Side-chain preferences of a minibinder against an archaeal SWIM-type domain

A phenylalanine on a loop of the target lies against the middle helix of the starting binder, with a helical tyrosine nearby. The target is a SWIM-type domain-containing protein from a Nitrososphaeria archaeon, and the binder is a three-helix protein of 76 residues. All structures and binding effects described here are computed, and none has been measured.

Target sequence: MRMEERLRIKLIVDRNAVKRHIFLPSNIEVWTVVGDECDYLVNEKPLFCTCKDFYYLCLIKKRKRMCYHLKALSLAKRKGKYTTYYFNDEELNLFIKLIFSNLK

Starting binder sequence: NSRAEREANRERAIEQLKEIIAKLEEEERRGEGSEEEQEKREIQILGAKSLLSILENGGVSEEFFDEFERLKERLR

Predicted complex (target, then binder):
């Protein structure tokens, strides 16, 4: 599992699956990690990820401080290996619906 | 684009997010859905509340982060 996790983190970063979303002119910054079935909301302050590993292992069981998505976020930011998208603030409402409502 | 327009857009997003959270919390209280759907809803509520914190604090930019770290240093 540890070696598999390190490989998973590397693959996420190398594929530019870490995305930074900047909303202008407010300068709101939101980060996601692209997954196989959905995008995960990730944040360092407060520390959060919408994945099941974070929920069970970090919040409920408290066996880890960070899931591998959050570790990938940290690595991607240190290496500058992520994609930045720019949006107008008017697009915030749609973005929120896409992340949390599963609207299609 | 004015400061008032930026504030209005953020407030609108905050209000919508609060409505999403309230709807999800009502569904949680009613015990709606399968065990898998209930689990997903709990995660969505927590994620939405985290994003709400970001929106209410004016965003989480590198500038905000730097200010917060300077505050921690002063309190050390």

These two aromatic residues are the target's Phe48 and Tyr55. Binder helix 2 contacts both, along with target Phe100, while helix 1 runs from target Pro25 to the helix bearing Asn93. Every mutation is made in the binder, and each mutant is compared with the baseline, the best design up to that point.

The first mutant, Arg12Glu, reverses the charge of a helix 1 residue that only grazes target Asn93. Computed binding is essentially unchanged, and the mutation is not kept. The glutamate rests against Asn93 and hydrogen-bonds to it, but a bond that replaces one to water may bring little net gain.

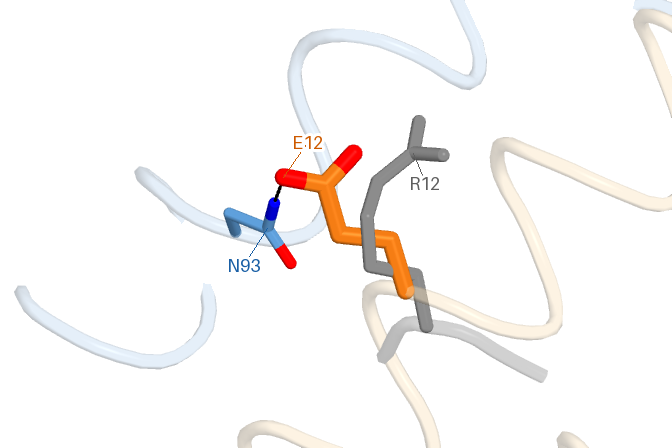
Arg12Glu beside target Asn93, with the old side chain in gray, the new one in orange and the target in blue. These views use one predicted model apiece and draw its polar contacts as dashes; the text goes by what most predictions agree on, which may be fewer bonds.

Arg6Lys alters a helix 1 residue lying against target Pro25 and Ser26. It is predicted to be harmless but no help, so arginine stays. Lysine reaches the same two residues, suggesting that either long, basic side chain will serve.

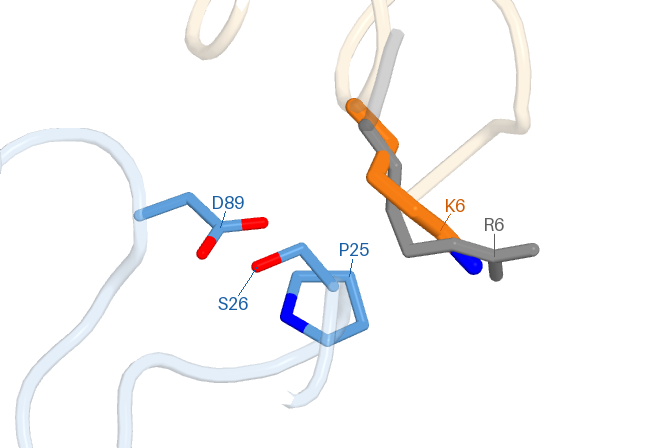
Arg6Lys with target Pro25, Ser26 and Asp89.

In helix 2, Glu42Tyr replaces a glutamate that leans on target Tyr55 and hydrogen-bonds to it. The mutant is predicted to bind more weakly and is discarded. Its placement on the target is uncertain, so new contacts cannot be assigned. A bulky ring may be a poor substitute for a carboxylate that accepts a bond from the target's hydroxyl.

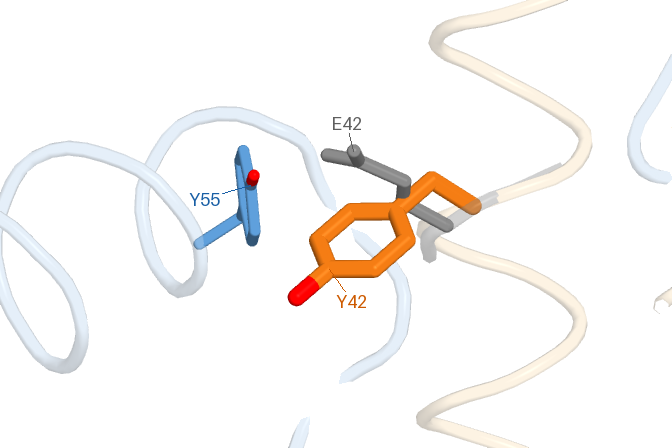
Glu42Tyr next to target Tyr55.

Phe68Lys changes a helix 3 residue with no consistent target contact. Computed binding goes up sharply, and this mutant becomes the baseline. The lysine lies against target Leu59, while binder Asn1 leaves target Pro25. Lysine's flexible carbon chain can plausibly cover a leucine while its charge stays in water, although one added contact hardly explains so large an effect.

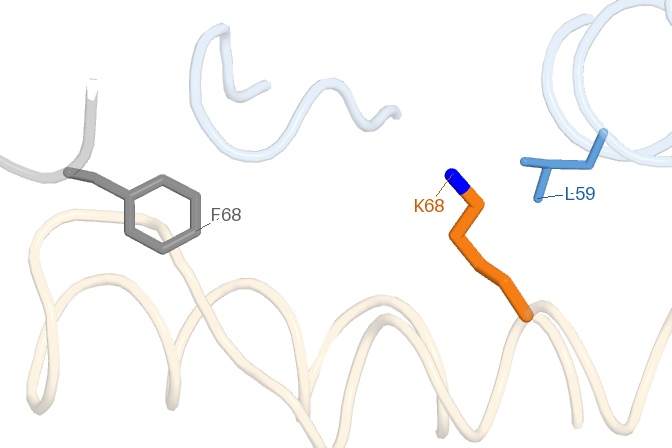
Phe68Lys near target Leu59, with the old binder laid onto the new pose.

Ile43Leu moves the branch point of a helix 2 side chain seated on target Thr50 and Tyr55. It is predicted to destabilize the complex severely and is rejected. Leucine keeps both partners and adds target Lys52, but binder Ser53 and Ile54 lose target Pro46 and Asn43, respectively. The altered shape may disturb how the rest of the helix sits.

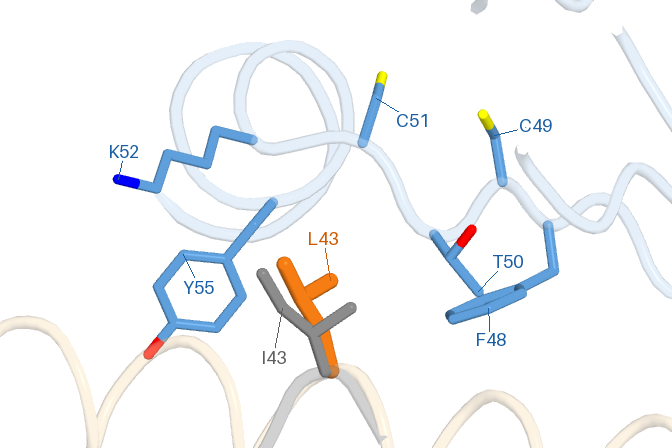
Ile43Leu among target Phe48, Thr50, Lys52 and Tyr55.

Ser50Leu replaces a small helix 2 residue that hydrogen-bonds to target Asn43 and touches Phe48. The mutation is predicted to diminish binding, and serine is retained. Leucine contacts target Asn43, Pro46 and Phe48 but cannot make the hydrogen bond, and binder Ser53 and Ile54 again lose their contacts. The extra bulk probably crowds this loop.

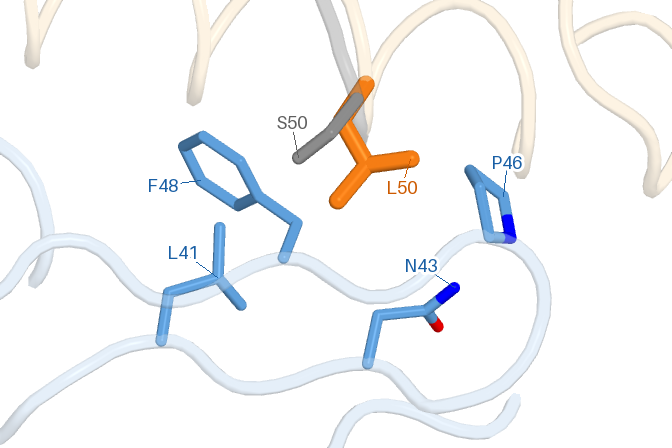
Ser50Leu with target Leu41, Asn43, Pro46 and Phe48.

One turn earlier, Leu46Glu puts a charge in place of a leucine resting on target Phe48. Computed binding goes down, leaving the baseline as it is. Glutamate still reaches the ring, but the binder shifts and its Phe64 leaves target Pro46. A carboxylate is likely costly to shield from water against this nonpolar surface.

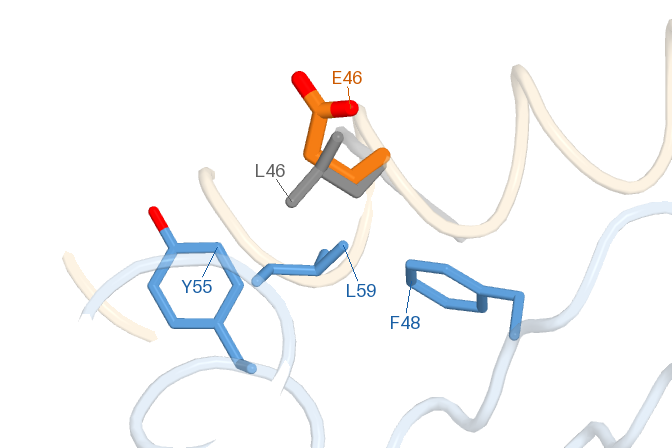
Leu46Glu with target Phe48, Tyr55 and Leu59.

Asn9Gln/Gly47Ala/Lys68Phe alters all three helices. In the baseline, Asn9 touches target Asp89 and Glu90, Gly47 skims target Leu41, Phe48, Thr50 and Phe100, and Lys68 meets target Leu59. The combination is predicted to be very harmful and is dropped. No reliable pose emerges. Undoing the lysine presumably contributes, and a methyl group may not fit where glycine sat, but the effects cannot be separated.

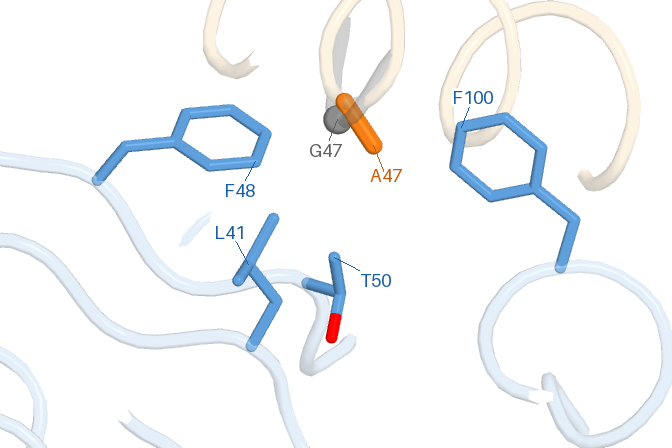
Gly47Ala amid target Leu41, Phe48, Thr50 and Phe100.

Ile43Val shortens the side chain on target Thr50 and Tyr55 by one carbon. Weaker binding is predicted, so isoleucine remains. Valine touches both residues, though binder Glu39 no longer rests on Tyr55. Since valine branches as isoleucine does, length seems to matter here as well as shape.

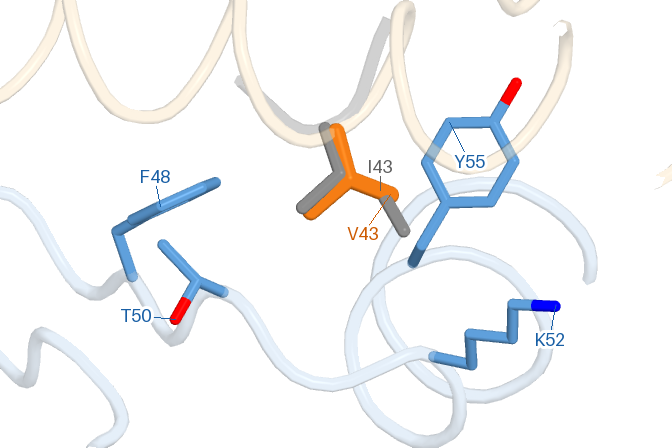
Ile43Val with target Phe48, Thr50, Lys52 and Tyr55.

In the loop after helix 2, Leu55Ile changes a binder residue that contacts target Ile28. The exchange is predicted to be neutral and is not adopted. Isoleucine preserves the contact, suggesting that this position is less particular about branching than binder position 43.

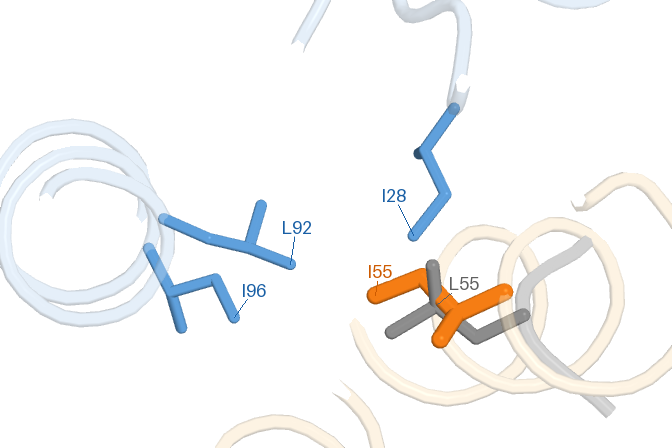
Leu55Ile near target Ile28, Leu92 and Ile96.

Gln16Glu charges a helix 1 residue that touches target Asn93 and Lys97 and hydrogen-bonds to the Asn93 backbone. Computed binding scarcely moves, and glutamine is kept. Glutamate also bonds to Asn93, but loses Lys97 despite their opposite charges. One polar arrangement appears to replace another of similar worth.

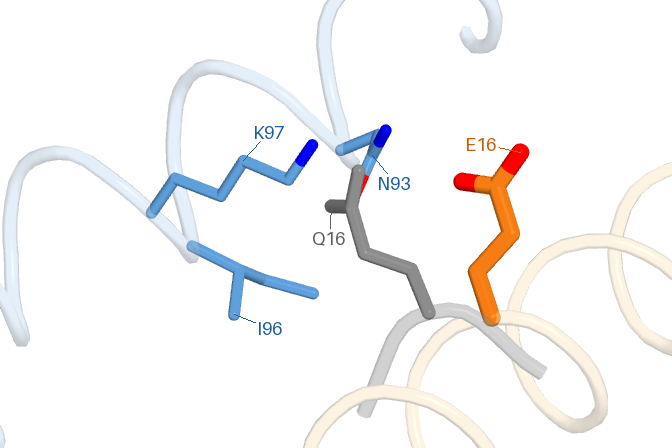
Gln16Glu with target Asn93, Ile96 and Lys97.

Ala13Ser/Leu46Glu/Ser50Leu combines two earlier mutations, at residues touching target Phe48 and, for Ser50, bonding to Asn43, with a change to an alanine that contacts target Leu92 and bonds through its backbone to Asn93. The mutant is predicted to bind far more weakly and is set aside. Ser13 hydrogen-bonds to Asn93, and Glu46 and Leu50 still meet Phe48, but the bond to Asn43 is gone. The two helix 2 penalties probably accumulate, while the serine's own effect is unknown.

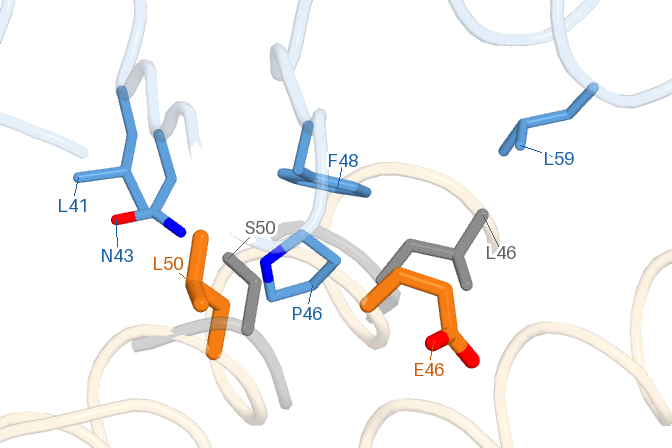
Ser50Leu and Leu46Glu with target Asn43, Pro46, Phe48 and Leu59.

Ile43Glu introduces an acid where the binder meets target Thr50 and Tyr55. Computed binding falls steeply, and the mutant is rejected. The models give no dependable arrangement of the complex. Together with the leucine and valine results, this suggests a need for closely fitted nonpolar packing.

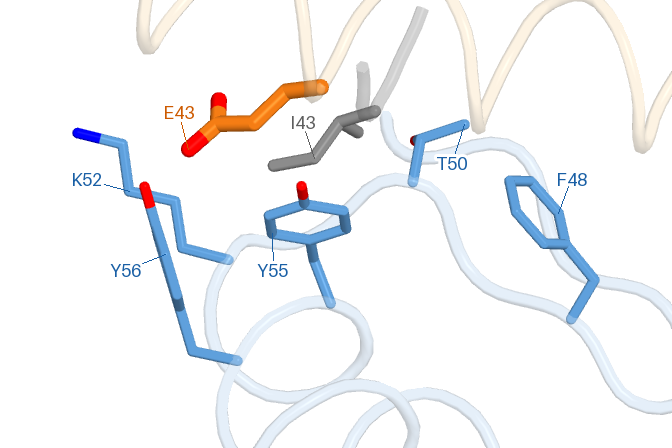
Ile43Glu among target Thr50, Lys52, Tyr55 and Tyr56.

Phe64Tyr adds a hydroxyl to a helix 3 ring lying on target Pro46 and Phe48. It is predicted to leave binding about the same, and phenylalanine stays. The tyrosine only brushes target Asn27, and binder Lys68 loses target Leu59. Binder Lys72 also moves away from the like-charged target Lys62, but the contacts do not readily explain why such rearrangement costs so little.

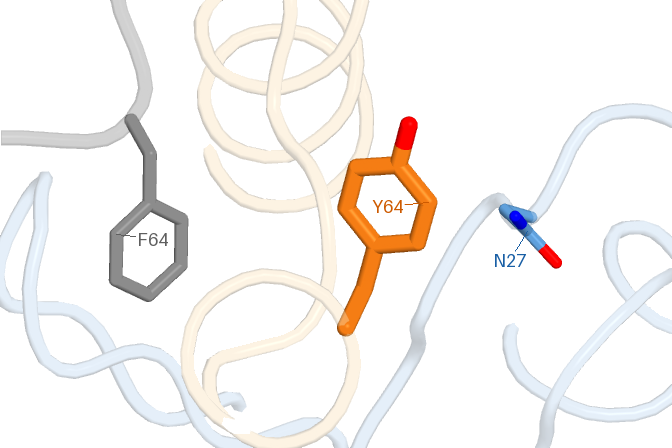
Phe64Tyr and target Asn27, with the old binder laid onto the new pose.

Gln16Asn/Leu55Pro/Leu75Ala replaces three binder residues, which contact target Asn93 and Lys97, Ile28, and Ile60, respectively. Together they are predicted to stabilize the complex, and all three enter the baseline. Asn16 stays on Asn93, now bonding through its own backbone, Pro55 meets target Lys45, and Ala75 makes only light contact with Ile60. Binder Arg10 gains a bond to the target Ser26 backbone, and binder Ile20 reaches Asn93. Smaller side chains and a stiffer loop may let the binder settle differently, but no single mutation can be credited.

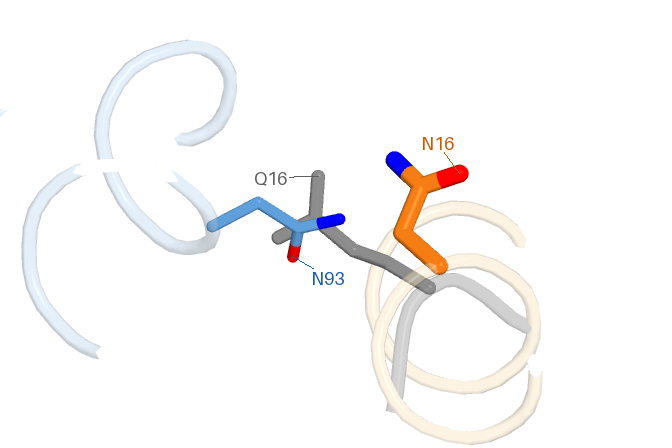
Gln16Asn beside target Asn93, with the old binder laid onto the new pose.

Ile43Leu is tested again on this baseline, where isoleucine still sits on target Thr50 and Tyr55. It is predicted to be harmful, though less so than before, and is not kept. Leucine holds both contacts and adds target Phe48. Touching more residues apparently does not make up for a poorer fit.

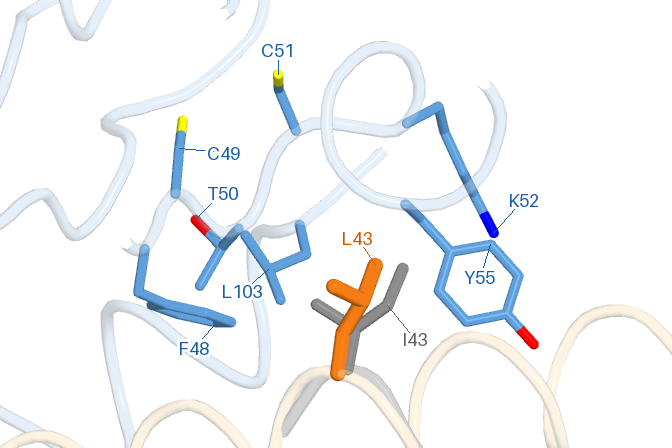
Ile43Leu with target Phe48, Thr50, Lys52 and Tyr55.

Glu39His changes a helix 2 residue that lies against target Tyr55 and Tyr56 and hydrogen-bonds to the latter. The mutant is predicted to bind more tightly and becomes the baseline. Histidine keeps all these interactions, while binder Asn9 gains target Ser26 and binder Lys72 gains target Leu59. Its flat, largely uncharged ring may suit two tyrosines better than a carboxylate does.

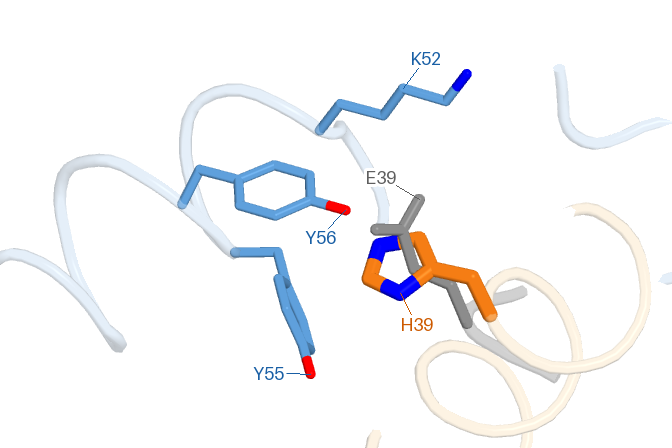
Glu39His with target Lys52, Tyr55 and Tyr56.

Leu71Pro alters a helix 3 residue in glancing contact with target Tyr55 and Ile60. It is predicted to diminish binding greatly and is discarded. The binder moves, leaving the proline just within reach of target Tyr86. Binder Glu36 gains a salt bridge to target Lys52, but binder His39, Pro55 and Phe64 all lose contacts. Proline lacks the backbone amide hydrogen that a helix uses, so it probably distorts helix 3.

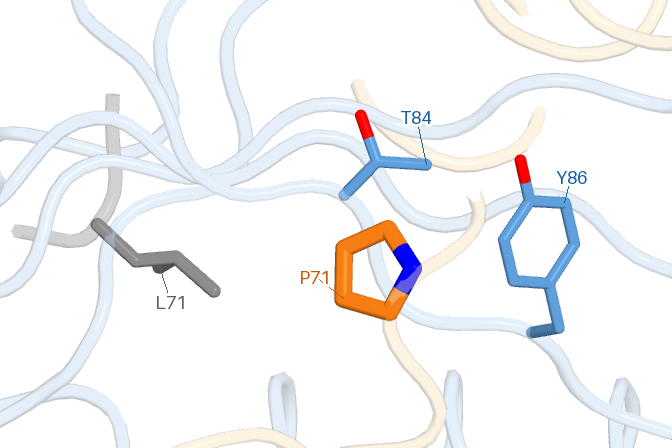
Leu71Pro near target Thr84 and Tyr86, with the old binder laid onto the new pose.

Asn57Leu replaces a binder loop residue that touches target Ile28 and hydrogen-bonds to the backbone of Glu29. Computed binding holds roughly steady, so asparagine is retained. Leucine keeps the Ile28 contact without the bond, and better nonpolar packing may offset that loss.

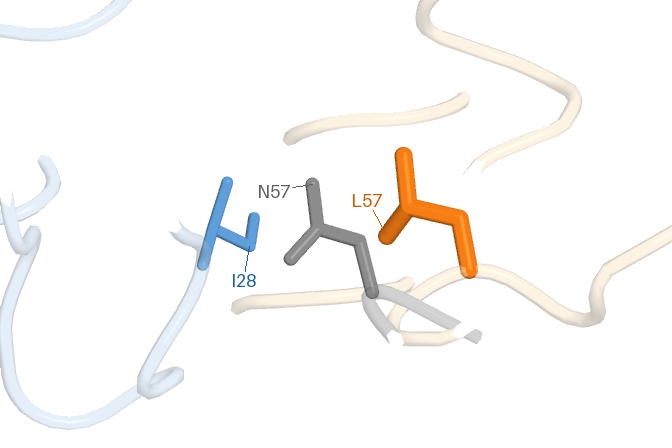
Asn57Leu against target Ile28, with the old binder laid onto the new pose.

The best design overall carries Gln16Asn/Glu39His/Leu55Pro/Phe68Lys/Leu75Ala. It is predicted to bind far more tightly than the starting design, and its interface is modelled with confidence.

Final binder sequence: NSRAEREANRERAIENLKEIIAKLEEEERRGEGSEEEQHKREIQILGAKSLLSIPENGGVSEEFFDEKERLKERAR

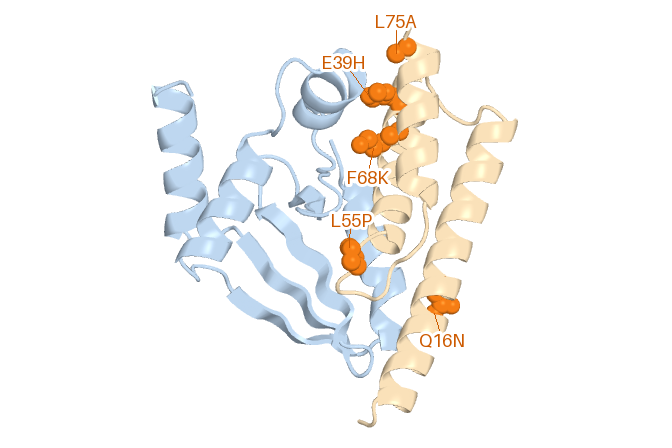
The final complex, with the target in pale blue, the binder in pale orange and side chains that differ from the start as orange spheres.

The predictions favor a binder whose helix 2 fits closely over target Phe48, Thr50, Tyr55 and Tyr56. Along that helix they favor a hydrogen-bonding ring such as histidine at 39, glutamate over tyrosine at 42, isoleucine specifically at 43, a nonpolar residue at 46, and a small polar one at 50 to bond with target Asn43. Keeping glycine at 47 is prudent, though it was never varied alone. In helix 3, lysine at 68 is strongly preferred to phenylalanine beside target Leu59. Binder Leu24, Gln44, Ala48 and Leu51 cover target Phe100 and nearby nonpolar residues, but their preferences are untested.

Binder positions 6, 12, 16, 55, 57 and 64 tolerate the single substitutions tried, and Asn16, Pro55 and Ala75 are favored as a set. The predictions argue against acids at 43 or 46, bulky replacements at 42 or 50, any of the tested departures from isoleucine at 43, and proline within helix 3.